Side-chain swaps in an antibody Fv against a nitrite reductase subunit

The target was the small subunit of a bacterial nitrite reductase (NAD(P)H): MSWTPVCAYAAIPPERGVCALVGDRQVALFRTYEGHVHALDNLDPFSGAYVLSRGIVGTRKGEPTVASPLHKQVFSLVSGTCLDEEAVQVPVYAVRVAGGRVEVSV

The starting Fv, numbered sequentially along its heavy (H:) and light (L:) chains, was: VH: QVQLQQSGPRLVRPSQTLSLTCAISGDSSSTTVRVWSWIRQSPSRGLEWLGRTTPQDPGFNYYAVSVKSRITVNPDTSRNQFTLQLNSVTPEDTALYYCARTEIINPSGNGFQYWGQGTLVTVSS VL: QSALTQPASVSGSPGQSITISCTGTSSDIGRYNYVSWYQQHPDKAPKVLLYDVSKRASGVSSRFSGSKSGNTASLTISGLQAEDQADYHCSSHSSDNSVVFGGGTKLTVL

This is the structural model for those sequences.
Amino acid sequence: MSWTPVCAYAAIPPERGVCALVGDRQVALFRTYEGHVHALDNLDPFSGAYVLSRGIVGTRKGEPTVASPLHKQVFSLVSGTCLDEEAVQVPVYAVRVAGGRVEVSV
Amino acid sequence: QVQLQQSGPRLVRPSQTLSLTCAISGDSSSTTVRVWSWIRQSPSRGLEWLGRTTPQDPGFNYYAVSVKSRITVNPDTSRNQFTLQLNSVTPEDTALYYCARTEIINPSGNGFQYWGQGTLVTVSS
Amino acid sequence: QSALTQPASVSGSPGQSITISCTGTSSDIGRYNYVSWYQQHPDKAPKVLLYDVSKRASGVSSRFSGSKSGNTASLTISGLQAEDQADYHCSSHSSDNSVVFGGGTKLTVL
Repeated sequence: MSWTPVCAYAAIPPERGVCALVGDRQVALFRTYEGHVHALDNLDPFSGAYVLSRGIVGTRKGEPTVASPLHKQVFSLVSGTCLDEEAVQVPVYAVRVAGGRVEVSV
Repeated sequence: QVQLQQSGPRLVRPSQTLSLTCAISGDSSSTTVRVWSWIRQSPSRGLEWLGRTTPQDPGFNYYAVSVKSRITVNPDTSRNQFTLQLNSVTPEDTALYYCARTEIINPSGNGFQYWGQGTLVTVSS
Repeated sequence: QSALTQPASVSGSPGQSITISCTGTSSDIGRYNYVSWYQQHPDKAPKVLLYDVSKRASGVSSRFSGSKSGNTASLTISGLQAEDQADYHCSSHSSDNSVVFGGGTKLTVL
């Protein structure tokens, strides 16, 4: 498993997302106010636009989520599954924090 | 094995500042986010979370509403320790003070896995 | 004045199962799956038993289990033993970015 440093942990504001290029993939990174960091593919599968990092972070049934800014579909930050349409899933990437920097494995 | 060792005065006069230090030892490099917290305990209030700092983001702390105007939690990552400062104390601040550490393991939550030994602080003239 | 409500005391006999409730609101237990349970013996610091509602901390017996429904979390201790006599505390993350604790429950093993 290969880890790519992306940004400082502090560069991801709580309850917000940022986008990073990791290899040839756009990765949406989210930090919850609890301090967890999650990584999804930035592509919104419903619109075809690379916008999930600009989505609204929230909670549904105790699980952290992001809602697409364009089509309002809600995705689990844990599984990438669309909670409004179970057959649809966004890729989830492994993420860790080492030495104060966020690292992603794609 | 991770150990948290507390130090600081046990008697503080009203209107003064309560200062406590928590030193963390036995900790190896980690690939998780760590959260350092202060919690106090009294017979009348039970366990009461006071605030936390995240060493990976030391300028961005959370504090309990009841104390947020008077509290500061400062990490010192070079010494692997952190401090509590609680200003303008009254006898209601008399309590057993604990430091605690959480490892945030995605997607795991905010359990307090490691606790200091506790420091009983009395606020009285 | 605790934010979460626990019964003040619970008792049971060795070998029995007991359950301790922890009731909060839609802004804490009802909103998040960040419920933790702590065991505290006299003159000792609390020790984490469970986190994330039902996950056991390292080295914690499978006799301890947790669940939640709506705004109420529950700790169940099966096969009650004398050393289980202690105070038990629940906690939850809250929507105001704080952590809230229950008032504690004294468990007496008869």

All structures were predicted, and the binding outcomes were computed from their interfaces rather than measured.

1. The paired swaps H:p.Asn110Arg and L:p.Ser94Gly were predicted to make the Fv bind worse than the starting design, which remained the baseline. H:Asn110 in CDR-H3 had only grazed target Glu34, and L:Ser94 in CDR-L3 had grazed target Tyr33. The variant could not be placed reliably, so there was no evidence that arginine paired with the glutamate, and neither swap could be blamed alone.

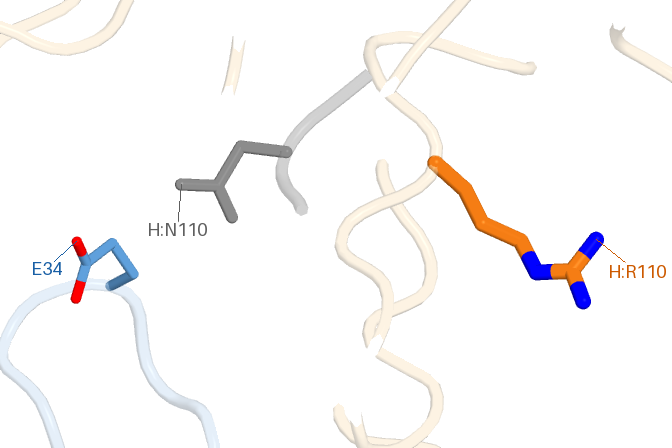
H:p.Asn110Arg overlaid on the baseline pose near target Glu34, with the old side chain gray, the new one orange and target residues blue. Throughout, dashed lines are the polar contacts of just the one model drawn; the description keeps to bonds found in a majority of the models.

2. For the H:p.Ile104Val variant, modelled binding deteriorated. The CDR-H3 isoleucine had rested against target Gly35 and His36. No dependable pose emerged for valine, but a side chain one carbon shorter may have fallen short of the backbone surface that glycine leaves exposed.

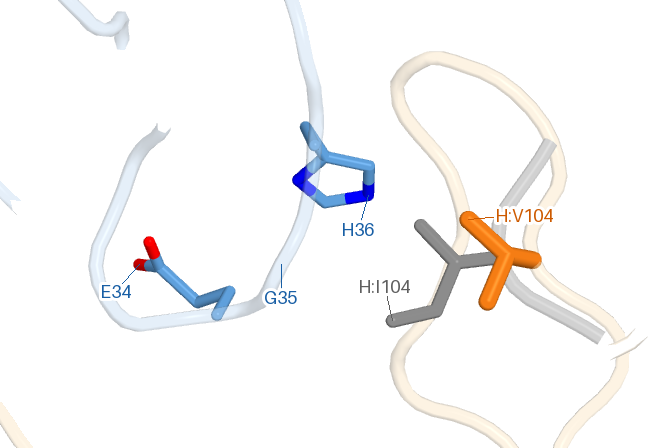
H:p.Ile104Val overlaid on the baseline pose, with target Glu34, Gly35 and His36.

3. Following H:p.Ile104Trp, the Fv was expected to bind less tightly than the baseline. The new contacts were uncertain. Tryptophan offered more nonpolar surface, but its rigid indole was plausibly too large for the space isoleucine had occupied beside target Gly35 and His36.

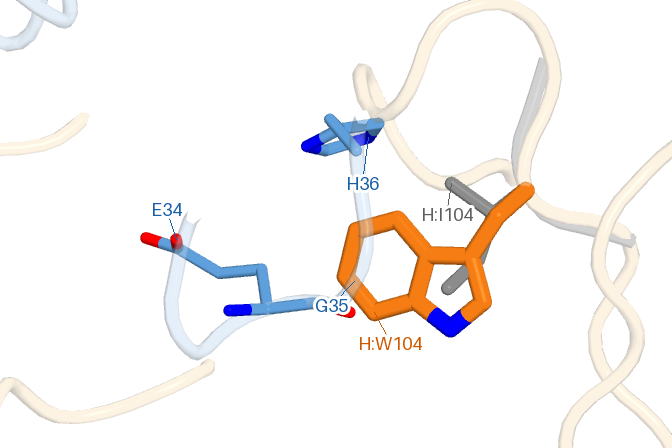
H:p.Ile104Trp superposed on the baseline beside target Glu34, Gly35 and His36.

4. Our calculations indicated that H:p.Val33Asn with L:p.Asn33Glu disfavored complex formation. H:Val33 in CDR-H1 had packed against target Tyr9 and Val97, while L:Asn33 in CDR-L1 lay against target Gly62. The variant's position was unresolved. Either a polar amide on a hydrophobic patch or a charge pressed against the target's loop could have been costly.

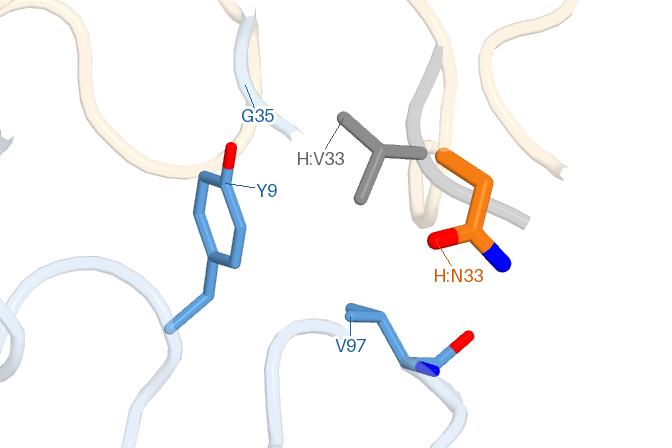
H:p.Val33Asn overlaid on the baseline pose, with target Tyr9, Gly35 and Val97.

5. The swap H:p.Ser108Asp was predicted to make the Fv bind worse. This CDR-H3 serine had made only glancing contact with target His36, and the aspartate variant lacked a trustworthy pose. The contacts therefore did not explain the loss.

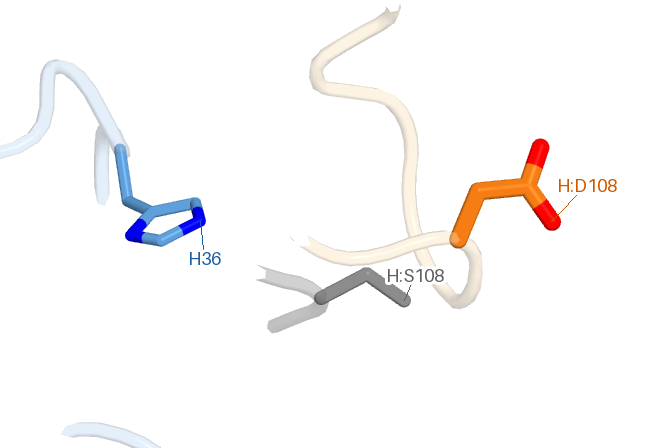
H:p.Ser108Asp superposed on the baseline near target His36.

6. For the H:p.Ile104Asn variant, predicted binding weakened. Its placement was uncertain, but asparagine, though close to isoleucine in size, would presumably have paid to shed water against target Gly35 and His36. Smaller, larger and polar replacements had all fared worse, and H:Ile104 was retained.

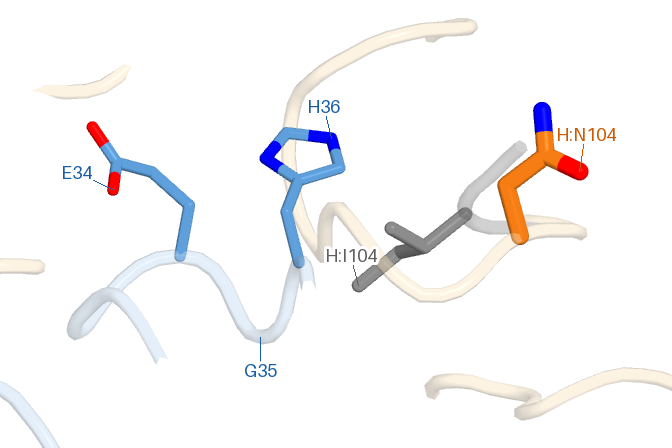
H:p.Ile104Asn overlaid on the baseline pose, with target Glu34, Gly35 and His36.

7. Following H:p.Gln56Tyr and H:p.Phe60Ile, the Fv was expected to bind less tightly. In the baseline CDR-H2, H:Gln56 had lain against target Tyr9 and Gly100, and H:Phe60 against target Pro14. The bulkier tyrosine or the branched isoleucine may have fitted poorly, but the pair gave no reliable complex and their effects could not be separated.

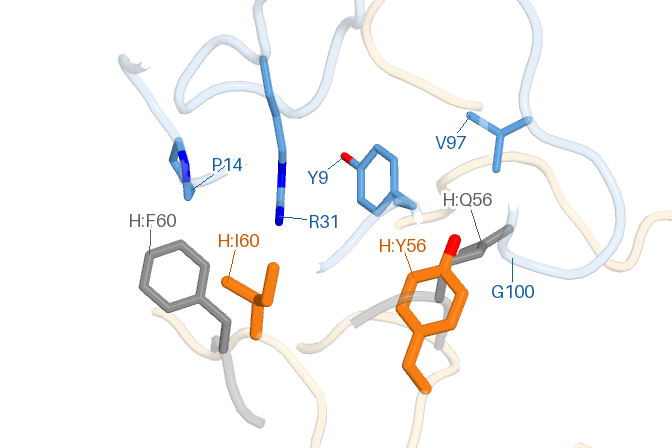
H:p.Gln56Tyr and H:p.Phe60Ile superposed on the baseline, with target Tyr9, Pro14, Arg31 and Gly100.

8. Our calculations indicated that H:p.Val33Leu disfavored association. Leucine preserved the hydrophobic character that had suited target Tyr9 and Val97, yet no well-defined pose resulted. This suggested that the site depended on valine's compact shape as well as its chemistry.

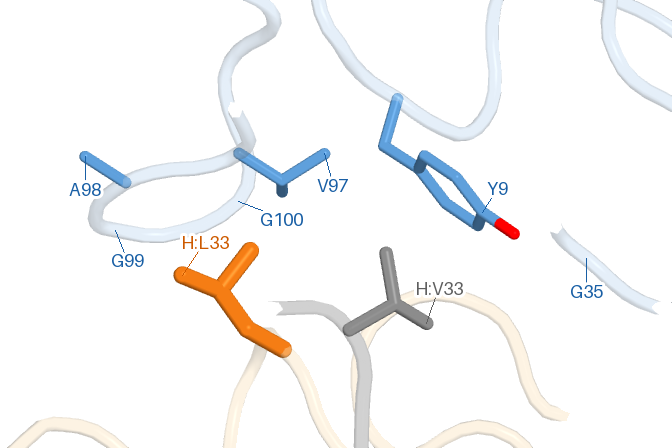
H:p.Val33Leu overlaid on the baseline pose near target Tyr9, Gly35 and Val97.

9. The swap L:p.Asn97Arg was predicted to make the Fv bind far better, and it entered the baseline. Like asparagine, the CDR-L3 arginine packed against target Tyr33. Hydrogen bonds appeared elsewhere, from the backbone of H:Gly109 to target His36 and from that of L:Ser94 to target Tyr33. Arginine's long chain and flat guanidinium group suit aromatic rings, and may have seated the neighboring loops better.

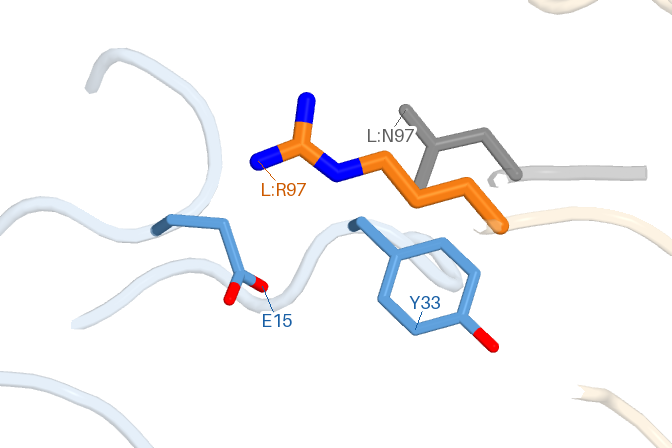
L:p.Asn97Arg with target Glu15 and Tyr33.

10. For the variant combining H:p.Val33Trp and L:p.Tyr34Glu, modelled binding deteriorated sharply, and neither swap was kept. H:Val33 had contacted target Tyr9 and Val97, and L:Tyr34 in CDR-L1 had leaned on target Glu34 and His36. No credible pose was obtained. Crowding by tryptophan and repulsion between the new glutamate and target Glu34 were both plausible causes.

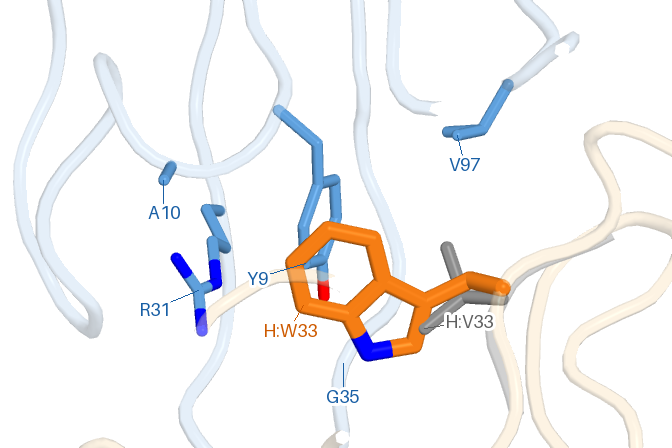
H:p.Val33Trp superposed on the baseline, with target Tyr9, Arg31, Gly35 and Val97.

11. Following H:p.Thr32Ser and H:p.Thr54Phe, the Fv was expected to bind more tightly, and both swaps were carried forward. H:Ser32 in CDR-H1 preserved threonine's main-chain hydrogen bond with the backbone of target Val97. In CDR-H2, H:Thr54 had merely brushed target Tyr9, whereas phenylalanine covered target Glu34 and Gly35. L:Arg97 also gained a salt bridge to target Glu15. These gains apparently outweighed the loss of hydrogen bonds from H:Arg52 to the target Tyr33 backbone and from H:Gly109 to target His36, and of L:Tyr34 packing against that histidine.

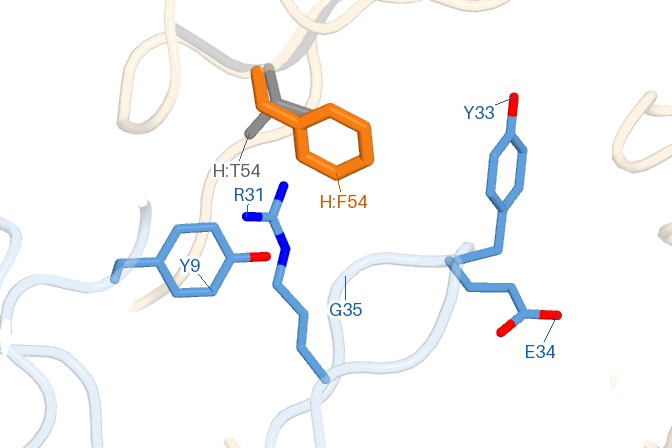
H:p.Thr54Phe with target Tyr9, Tyr33, Glu34 and Gly35.

12. Our calculations indicated that H:p.Ser30Glu was roughly neutral toward complex formation, so the baseline stood. Serine and glutamate at this CDR-H1 position both formed a hydrogen bond with target Gly99. That bond joined main chain to main chain, which probably explained the tolerance for a longer, charged side chain.

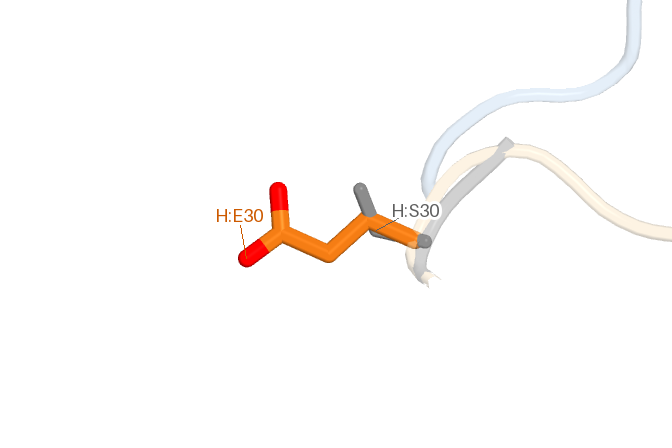
H:p.Ser30Glu, with no target residue near enough to be drawn.

13. The swap H:p.Phe54Ser was predicted to make the Fv bind worse, and phenylalanine stayed. Serine made no lasting target contact, so the packing against target Glu34 and Gly35 disappeared, as did the L:Arg97 salt bridge. Hydrogen bonds to target Tyr33 from H:Arg52 and L:Ser94, and renewed L:Tyr34 packing against target His36, evidently did not compensate. Because H:Ser32 was unchanged, this variant supported a contribution from the phenyl ring itself.

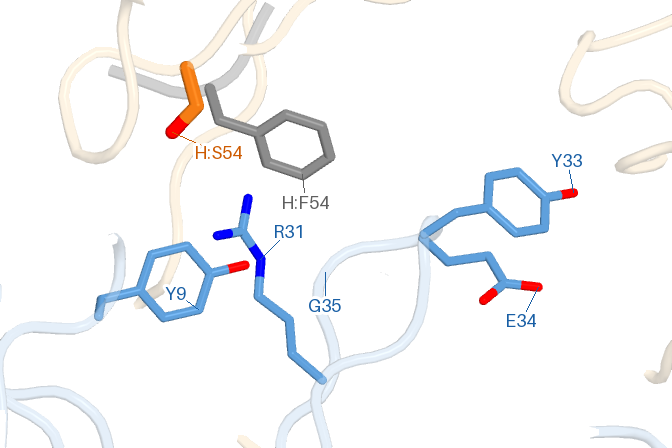
H:p.Phe54Ser with target Tyr9, Tyr33, Glu34 and Gly35.

14. For the H:p.Phe60Thr variant, predicted binding improved, and the swap was kept. Phenylalanine had packed against target Pro14, whereas threonine only skimmed target Pro14 and Arg31, so the contacts did not account for the gain. A small polar residue may have been easier to accommodate in this part of CDR-H2.

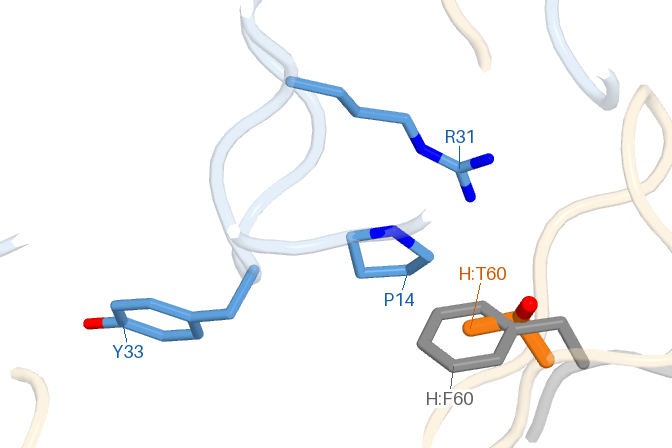
H:p.Phe60Thr with target Pro14, Arg31 and Tyr33.

The best design combined H:p.Thr32Ser, H:p.Thr54Phe, H:p.Phe60Thr and L:p.Asn97Arg. It had a confidently modelled interface and was predicted to bind far better than the start: VH: QVQLQQSGPRLVRPSQTLSLTCAISGDSSSTSVRVWSWIRQSPSRGLEWLGRTFPQDPGTNYYAVSVKSRITVNPDTSRNQFTLQLNSVTPEDTALYYCARTEIINPSGNGFQYWGQGTLVTVSS VL: QSALTQPASVSGSPGQSITISCTGTSSDIGRYNYVSWYQQHPDKAPKVLLYDVSKRASGVSSRFSGSKSGNTASLTISGLQAEDQADYHCSSHSSDRSVVFGGGTKLTVL

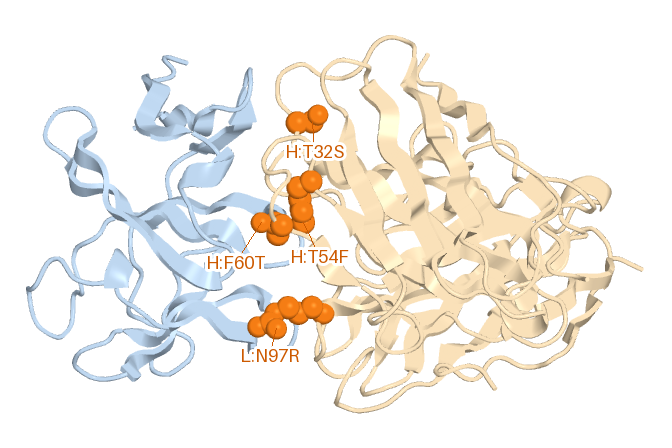
The final complex, with the target pale blue, the Fv pale orange and side chains differing from the start as orange spheres.

Overall, the predictions favored close packing around the target stretch from Tyr33 to His36. This meant an aromatic ring at H:54 over target Glu34 and Gly35, isoleucine at H:104 against target Gly35 and His36, and arginine at L:97, lying on target Tyr33 and pairing with target Glu15. L:Tyr34 and L:His93 added hydrogen bonds to the same stretch. Nearby, compact, hydrophobic H:Val33 suited target Tyr9 and Val97, while H:Asp57, never varied, formed a salt bridge with target Arg31. Threonine was preferred to phenylalanine at H:60, and the backbone bonds at H:30 and H:32 survived side-chain changes.

The predictions disfavored altering size or polarity at H:104, enlarging H:33, reducing H:54 to serine and placing aspartate at H:108. Glutamate at L:33 or L:34 also looked unfavorable, although each was tested only alongside another swap.